Mutating a minibinder against a DUF642 domain protein

A tryptophan, accompanied by a phenylalanine and a leucine, marks a nonpolar patch on the target, a DUF642 domain-containing protein from flowering plants (Mesangiospermae). The binder is a 63-residue minibinder. All structures and binding effects described here come from computation, not measurement.

Target: MPRQGSMGQLPNGNFEFGPKPSQLKGTKVMDPHSIPHWETSGFVEYIKSGQKQGDMLLVVPEGASAVRLGDEASIKTKVKVKNGLFYSVSFSAARTCAQEEKLNVSVSPNSEPMDWGILPMQTVYSSDGWDSYCWGFLAQSDEIEIVIHNPGVEKDKACGPLIDSVALKALYTPKRQRGNMLKNGNFEEGPYIFPNTTWGVLIPPNIEDDHSPLPGWMIESLKAVKYIDSDHFGVPEGKRAVELVAGRESALAQL

Starting binder: VRARFTDEPFSLSPSPSSSDAIEVPREALGGARSLIVKFDDDGSANVYDRKTGRFLVRVPLLR

Predicted complex (target, then binder):
């Protein structure tokens, strides 16, 4: 049963449910369990859309709130999944400062820590610095833990990446049908796309199609391939397509 | 099948590449920057301009 604030199968994925006023000091989250369905560690802020950071107005593209992670801080959530099923995790993030800010995203306990990776985030001093990212994984138990961690160290305590939303989506593994040369050639199966965003979801490079968030496809290029929807782009057929980002070489493959 | 999409100018070798490959030289796309791709059942790539949604080219699967 879907609940308000859920993103795919992830409760409170857009952080719409936040700390009670007694659980905040300014924007600082005071207790590890203040954000429903999430556990925080280290210095974590809960920031509402329209809140100023110095002379800049932060705009939160999804919902009304975002989470900022200080140095070495993290948020995590446990979620029930179906053992043996493929999933994608998607998230939207931005950096707050001119210096490079990164996030580590992992799924445990049964995921081999493959290149879930540090994603460099590209942010300017405006709200235009948001992007969405995804990973694919095979669930190896009935419960997983998604951890989002800032591995960085920053001198300015007001710096640190923002996370607007996190989503979890079960992936259907397409099969070649009679007369069709490709699996998922129409791209109708792929990662969760956040409904109020216009930039789609960047698909990371992967060398195995059974770990791909874009089922059936291996992505052989970095930050060059996005999964997009008909709500924000002129998609020629169906509801989904792949965008090849300008100025970059891109490659997709399947066997 | 491997599909490679490059941002390079004209290729001097318009002949089909090795089997199961698709190559799209961006010069053939009329100056489009970002592209949308969907594949047909026969493995061909249909390529569209991201901004306008206009169909640009259908690139057949080589061999």
């Amino acid at each position: 049963m879907p609940r308000q604030g859920s993103m795919g199968q992830l409760p409170n994925g857009n952080f719409e449910f936040g700390p009670k006023p007694s659980q905040l000091k300014g924007t600082k989250v005071m207790d590890p369990h203040s954000i429903p369905h999430w556990e925080t560690s280290g210095f974590v802020e809960y920031i509402k859309s329209g809140q100023k950071q110095g002379d800049m107005l932060l705009v939160v593209p999804e919902g009304a709130s975002a989470v900022r992670l200080g140095d070495e801080a993290s948020i995590k959530t446990k979620v029930k999944v179906k053992n043996g099923l493929f999933y994608s995790v998607s998230f939207s993030a931005a950096r707050t400062c001119a210096q490079e800010e990164k996030l580590n995203v992992s799924v445990s306990p049964n995921s081999e820590p493959m290149d879930w990776g540090i994603l460099p985030m590209q942010t300017v001093y405006s709200s235009d610095g948001w992007d969405s990212y995804c990973w694919g994984f095979l669930a190896q138990s009935d419960e997983i833990e998604i951890v989002i961690h800032n591995p960085g160290v920053e001198k300015d305590k007001a710096c640190g990446p923002l996370i607007d939303s996190v989503a979890l989506k079960a992936l259907y593994t397409p099969k070649r049908q009679r007369g069709n040369m490709l699996k998922n050639g129409n791209f109708e199966e792929g990662p969760y796309i956040f409904p109020n965003t216009t930039w789609g979801v960047l698909i990371p490079p992967n060398i195995e199609d059974d770990h791909s968030p874009l089922p059936g496809w291996m992505i052989e290029s970095l930050k060059a391939v996005k999964y997009i929807d008909s709500d924000h782009f002129g998609v020629p057929e169906g509801k989904r397509a792949v965008e090849l980002v300008a100025g970059r070489e891109s490659a997709l493959a399947q066997l | 099948v491997r599909a490679r999409f490059t941002d390079e100018p004209f290729s001097l070798s318009p002949s089909p590449s090795s089997s199961d490959a698709i190559e799209v030289p961006r010069e053939a796309l009329g100056g489009a920057r970002s592209l949308i791709v969907k594949f047909d059942d026969d493995g061909s790539a249909n390529v569209y301009d991201r901004k306008t949604g206009r169909f640009l080219v259908r690139v057949p699967l080589l061999r």

Mutant 1. F39→E with Y48→Q decreases predicted affinity relative to the starting binder. Binder F39, on strand 4, lies against target L182, G185, F187 and W217, while binder Y48, on strand 5, rests on target P236. The mutant has no reliable docked position. A carboxylate probably suits the nonpolar patch poorly, and glutamine lacks a ring to lay against proline, but the effects cannot be separated.

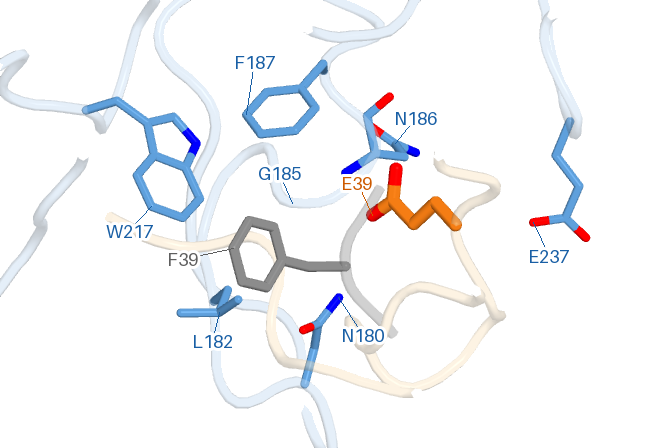
F39→E, overlaid on the earlier pose near target L182, F187 and W217, with the old side chain gray, the new one orange and target residues blue. Here and below, any dashes link polar atoms that lie close in one sampled model; some don't hold up in repeat predictions, and the text doesn't count them.

Mutant 2. Predicted binding is weaker with A3→S and F39→M. Binder A3 pairs its strand 1 backbone with target L252, and F39 occupies the patch at W217. No dependable pose remains. Methionine is nonpolar but may not replace a flat, rigid ring, although the serine could also be responsible.

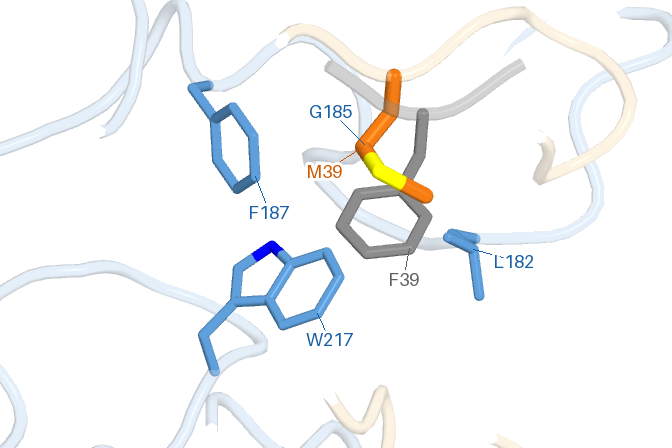
F39→M beside target L182, G185, F187 and W217.

Mutant 3. R50→E lowers predicted affinity. From a binder loop, R50 lies against target F233 and forms a salt bridge with target E243. The mutant's placement is uncertain, plausibly because the charge reversal turns attraction to E243 into repulsion.

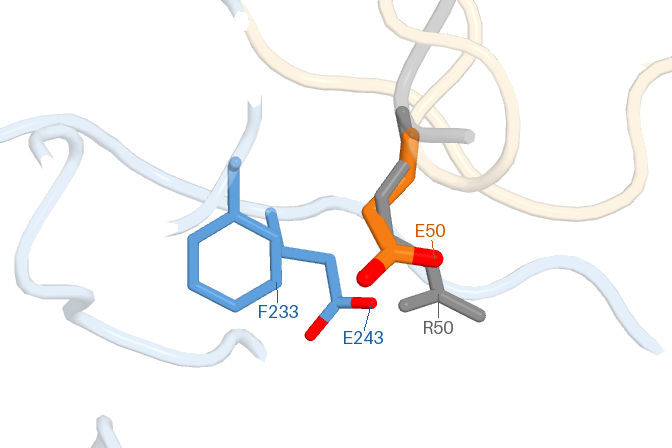
R50→E near target F233 and E243.

Mutant 4. With D40→L and D42→Y, predicted binding weakens. Binder D40, on strand 4, only grazes target N180, and D42, in the following loop, grazes target M181. The mutant cannot be placed reliably. Such light contacts explain little, though the aspartates may help shape the binder's turn.

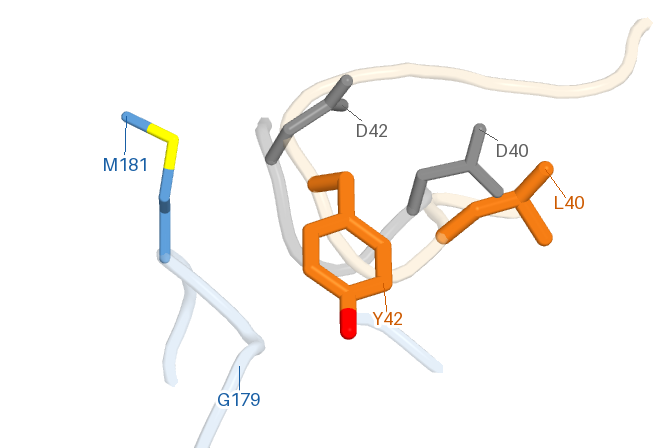
D40→L and D42→Y near target G179 and M181.

Mutant 5. G43→I decreases predicted affinity. Binder G43, on strand 5, brushes target M181 and L182. Isoleucine might seem suited to those nonpolar neighbours, yet no clear pose emerges. There may be too little room, or the backbone may need glycine's flexibility.

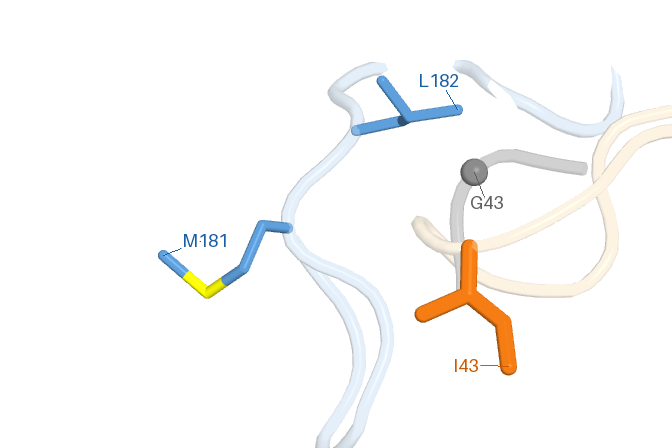
G43→I next to target M181 and L182.

Mutant 6. S19→P increases predicted affinity. Neither residue at this binder loop position touches the target consistently. Elsewhere, binder F5 gains contact with target V245 and A246, and binder F10 with target L244, while binder S34 loses its hydrogen bond to the target A246 backbone. Proline may act indirectly by stiffening the loop. S19→P is carried forward in the best design so far.

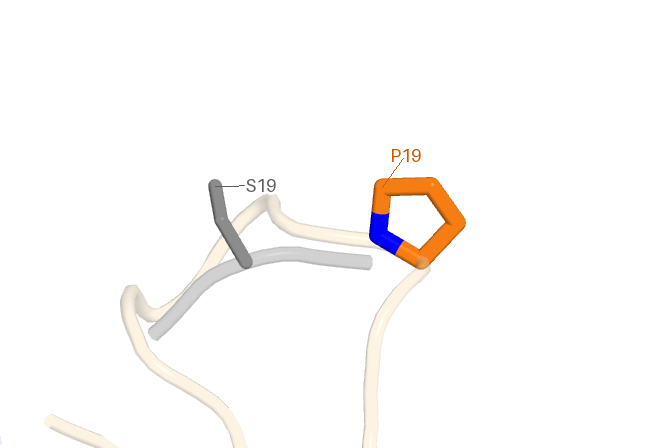
S19→P, with the old binder overlaid on the new pose and no target residue close enough to draw.

Mutant 7. L61→I gives weaker predicted binding than the best design so far. Binder L61, in a loop, just reaches target M181, whereas isoleucine makes no lasting contact. Branching nearer the backbone may pull the side chain away, but so faint a contact is a thin explanation.

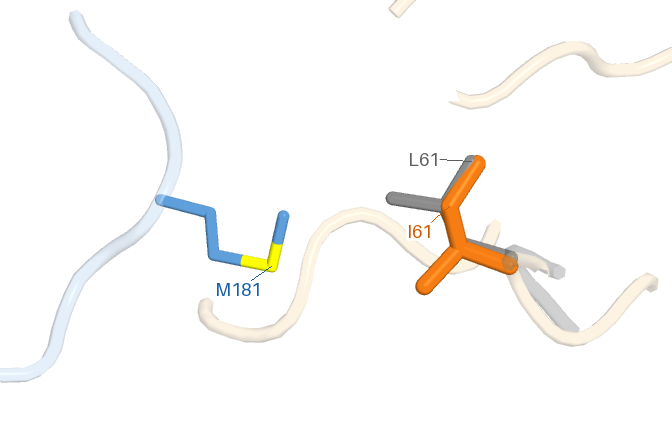
L61→I near target M181.

Mutant 8. Predicted affinity falls with V37→A. Binder V37, on strand 4, pairs its backbone with target V242 and sets its side chain against target L244. Alanine keeps only the pairing. The F5 and F10 contacts gained in mutant 6 also disappear, although binder L35 now touches L244 and S34 regains its bond to A246. Valine's bulk appears to support a nonpolar cluster around L244.

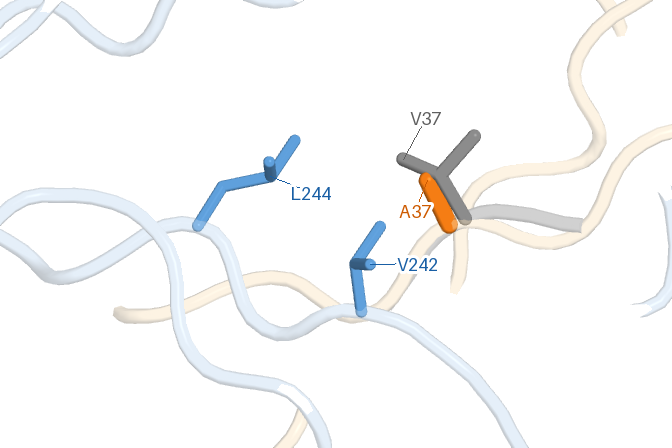
V37→A beside target V242 and L244.

Mutant 9. Y48→F plus R50→N weakens predicted binding. Beforehand, binder Y48 meets target P236, and R50 meets target F233 and E243; afterwards, the docking is unresolved. Phenylalanine keeps the ring, but asparagine is short and neutral. Losing the salt bridge would fit mutant 3, though the missing tyrosine hydroxyl may matter too.

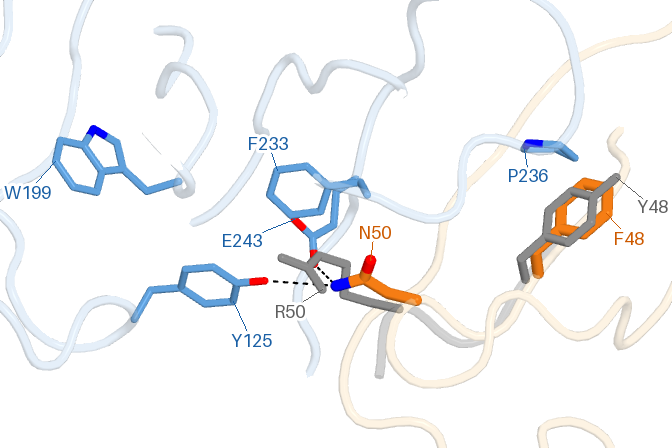
Y48→F and R50→N with target F233, P236 and E243 among the surrounding residues.

Mutant 10. D7→Q, S34→A and L61→K together decrease predicted affinity sharply. All are in binder loops. In the best design so far, D7 hydrogen-bonds to the target G247 backbone, S34 hydrogen-bonds to target E243, and L61 skims target M181. The mutant has no trustworthy pose. Alanine cannot supply serine's hydroxyl, and the other mutations alter charge, but blame cannot be assigned to any one.

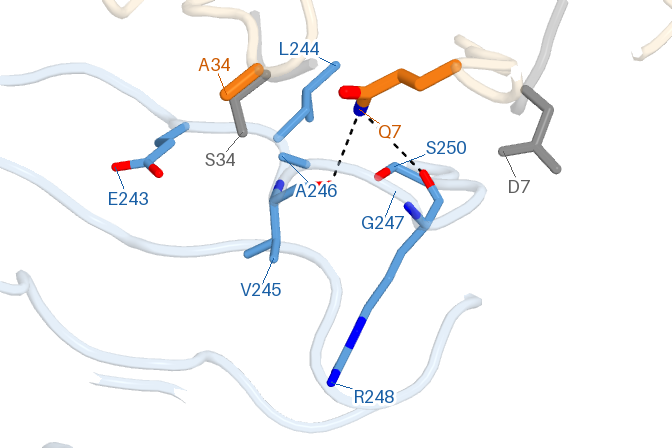
D7→Q and S34→A along the target stretch from E243 to R248.

Mutant 11. Predicted binding is much weaker with F5→K, D20→N and K38→L. Binder F5, on strand 1, covers target L244, V245 and A246, while D20 has no stable target contact. Binder K38, on strand 4, forms a salt bridge with target E188 and hydrogen bonds to the backbones of target N186, E237 and R240. No credible pose survives. Leucine cannot make those polar bonds, and lysine at position 5 brings charge to a nonpolar surface, so either could contribute.

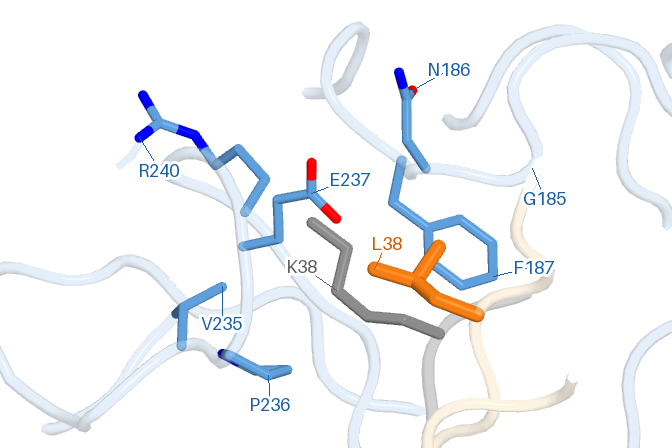
K38→L, overlaid on the earlier pose near target N186, P236, E237 and R240.

Mutant 12. L35→R with D41→E produces a large decrease in predicted affinity. Binder L35, on strand 4, pairs its backbone with target L244. Binder D41, in a loop, lies against target N180 and shares a backbone hydrogen bond with target M181. The mutant's position is left undetermined. Arginine may disturb the binder's own packing, or the longer glutamate may fit poorly beside N180.

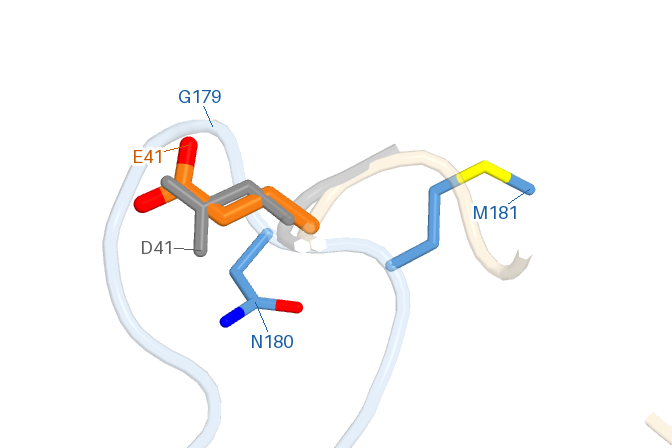
D41→E beside target G179, N180 and M181.

Mutant 13. F5→L with S17→E makes predicted binding stronger. Binder L5 keeps the contact with target L244 and the backbone bond to target S250, but no longer reaches V245 or A246. In a binder loop, E17 lightly touches target L255, where serine had no regular contact. Binder S34 trades its hydrogen bond to E243 for one to the A246 backbone, and binder R33 loses its backbone bond to A246. Leucine seems sufficient at L244, though neither mutation can be credited alone. Both join S19→P in the best design so far.

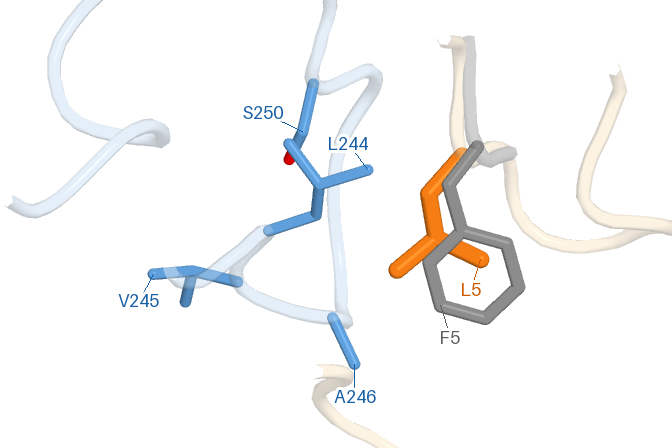
F5→L near target L244, V245, A246 and S250.

Mutant 14. K51→R greatly weakens predicted binding. Binder K51 sits in the loop beside R50 without a consistent target contact, and the mutant yields no reliable pose. The charge is unchanged, and the contacts do not explain the result.

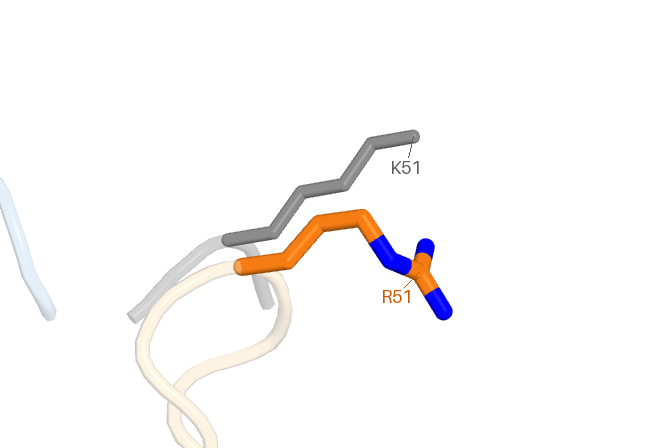
K51→R, with no target residue close enough to draw.

Mutant 15. Predicted affinity drops steeply with L35→Y. Binder L35 contributes a backbone hydrogen bond to target L244, which tyrosine could in principle retain, yet the complex is no longer well defined. As with arginine in mutant 12, a larger, more polar side chain may disrupt the packing that holds strand 4 in place.

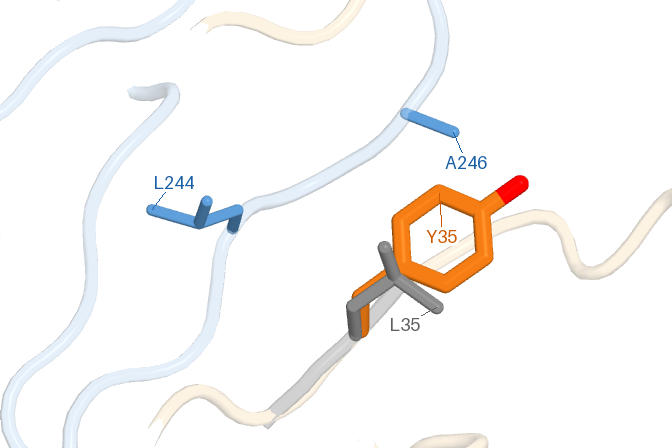
L35→Y near target L244 and A246.

Mutant 16. P9→S, D20→N and K51→R together increase predicted affinity greatly. Binder position 9 is on strand 2 and the others are in loops; none holds a persistent target contact before or after, so contacts offer no explanation. K51→R alone was strongly unfavorable in mutant 14, so its effect appears to depend on the accompanying mutations, perhaps through the binder's fold. All three are kept.

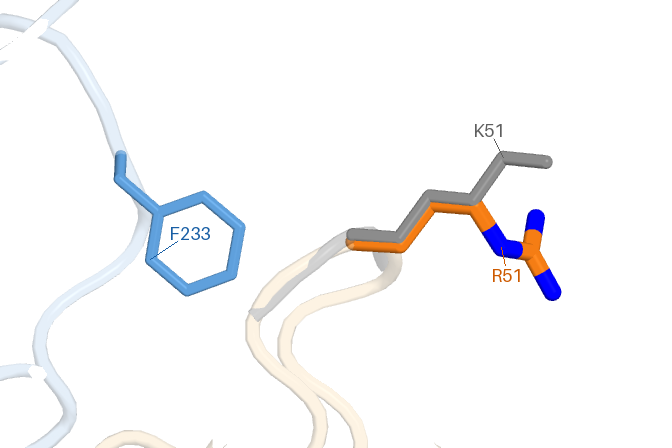
K51→R near target F233.

Mutant 16 is the best design overall, with much stronger predicted binding than the start and a confidently modelled interface. It carries F5→L, P9→S, S17→E, S19→P, D20→N and K51→R.

Final binder: VRARLTDESFSLSPSPESPNAIEVPREALGGARSLIVKFDDDGSANVYDRRTGRFLVRVPLLR

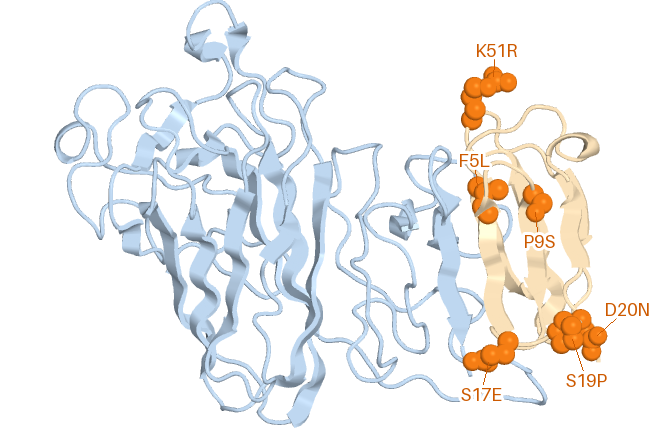
The final complex, with the target pale blue, the binder pale orange and side chains that differ from the start shown as orange spheres.

The predictions favor a binder that pairs strand 1 with target S250, L252 and Q254, and strand 4 with target V242 and L244. Around L244 they favor nonpolar side chains: valine at binder 37, phenylalanine at 10, and leucine or phenylalanine at 5. The W217 patch appears to suit F39, and P236 suits Y48, although neither was mutated alone. Positive residues meet the target's glutamates: R50 at E243, K38 at E188, R2 at E220 and E249, and R4 at E249.

The predictions argue against a negative charge at binder 50, shrinking V37, replacing G43 or L61 with isoleucine, and putting larger, more polar residues at 35. Positions away from the interface also affect predicted binding, and mutations there are best judged in combination as well as singly.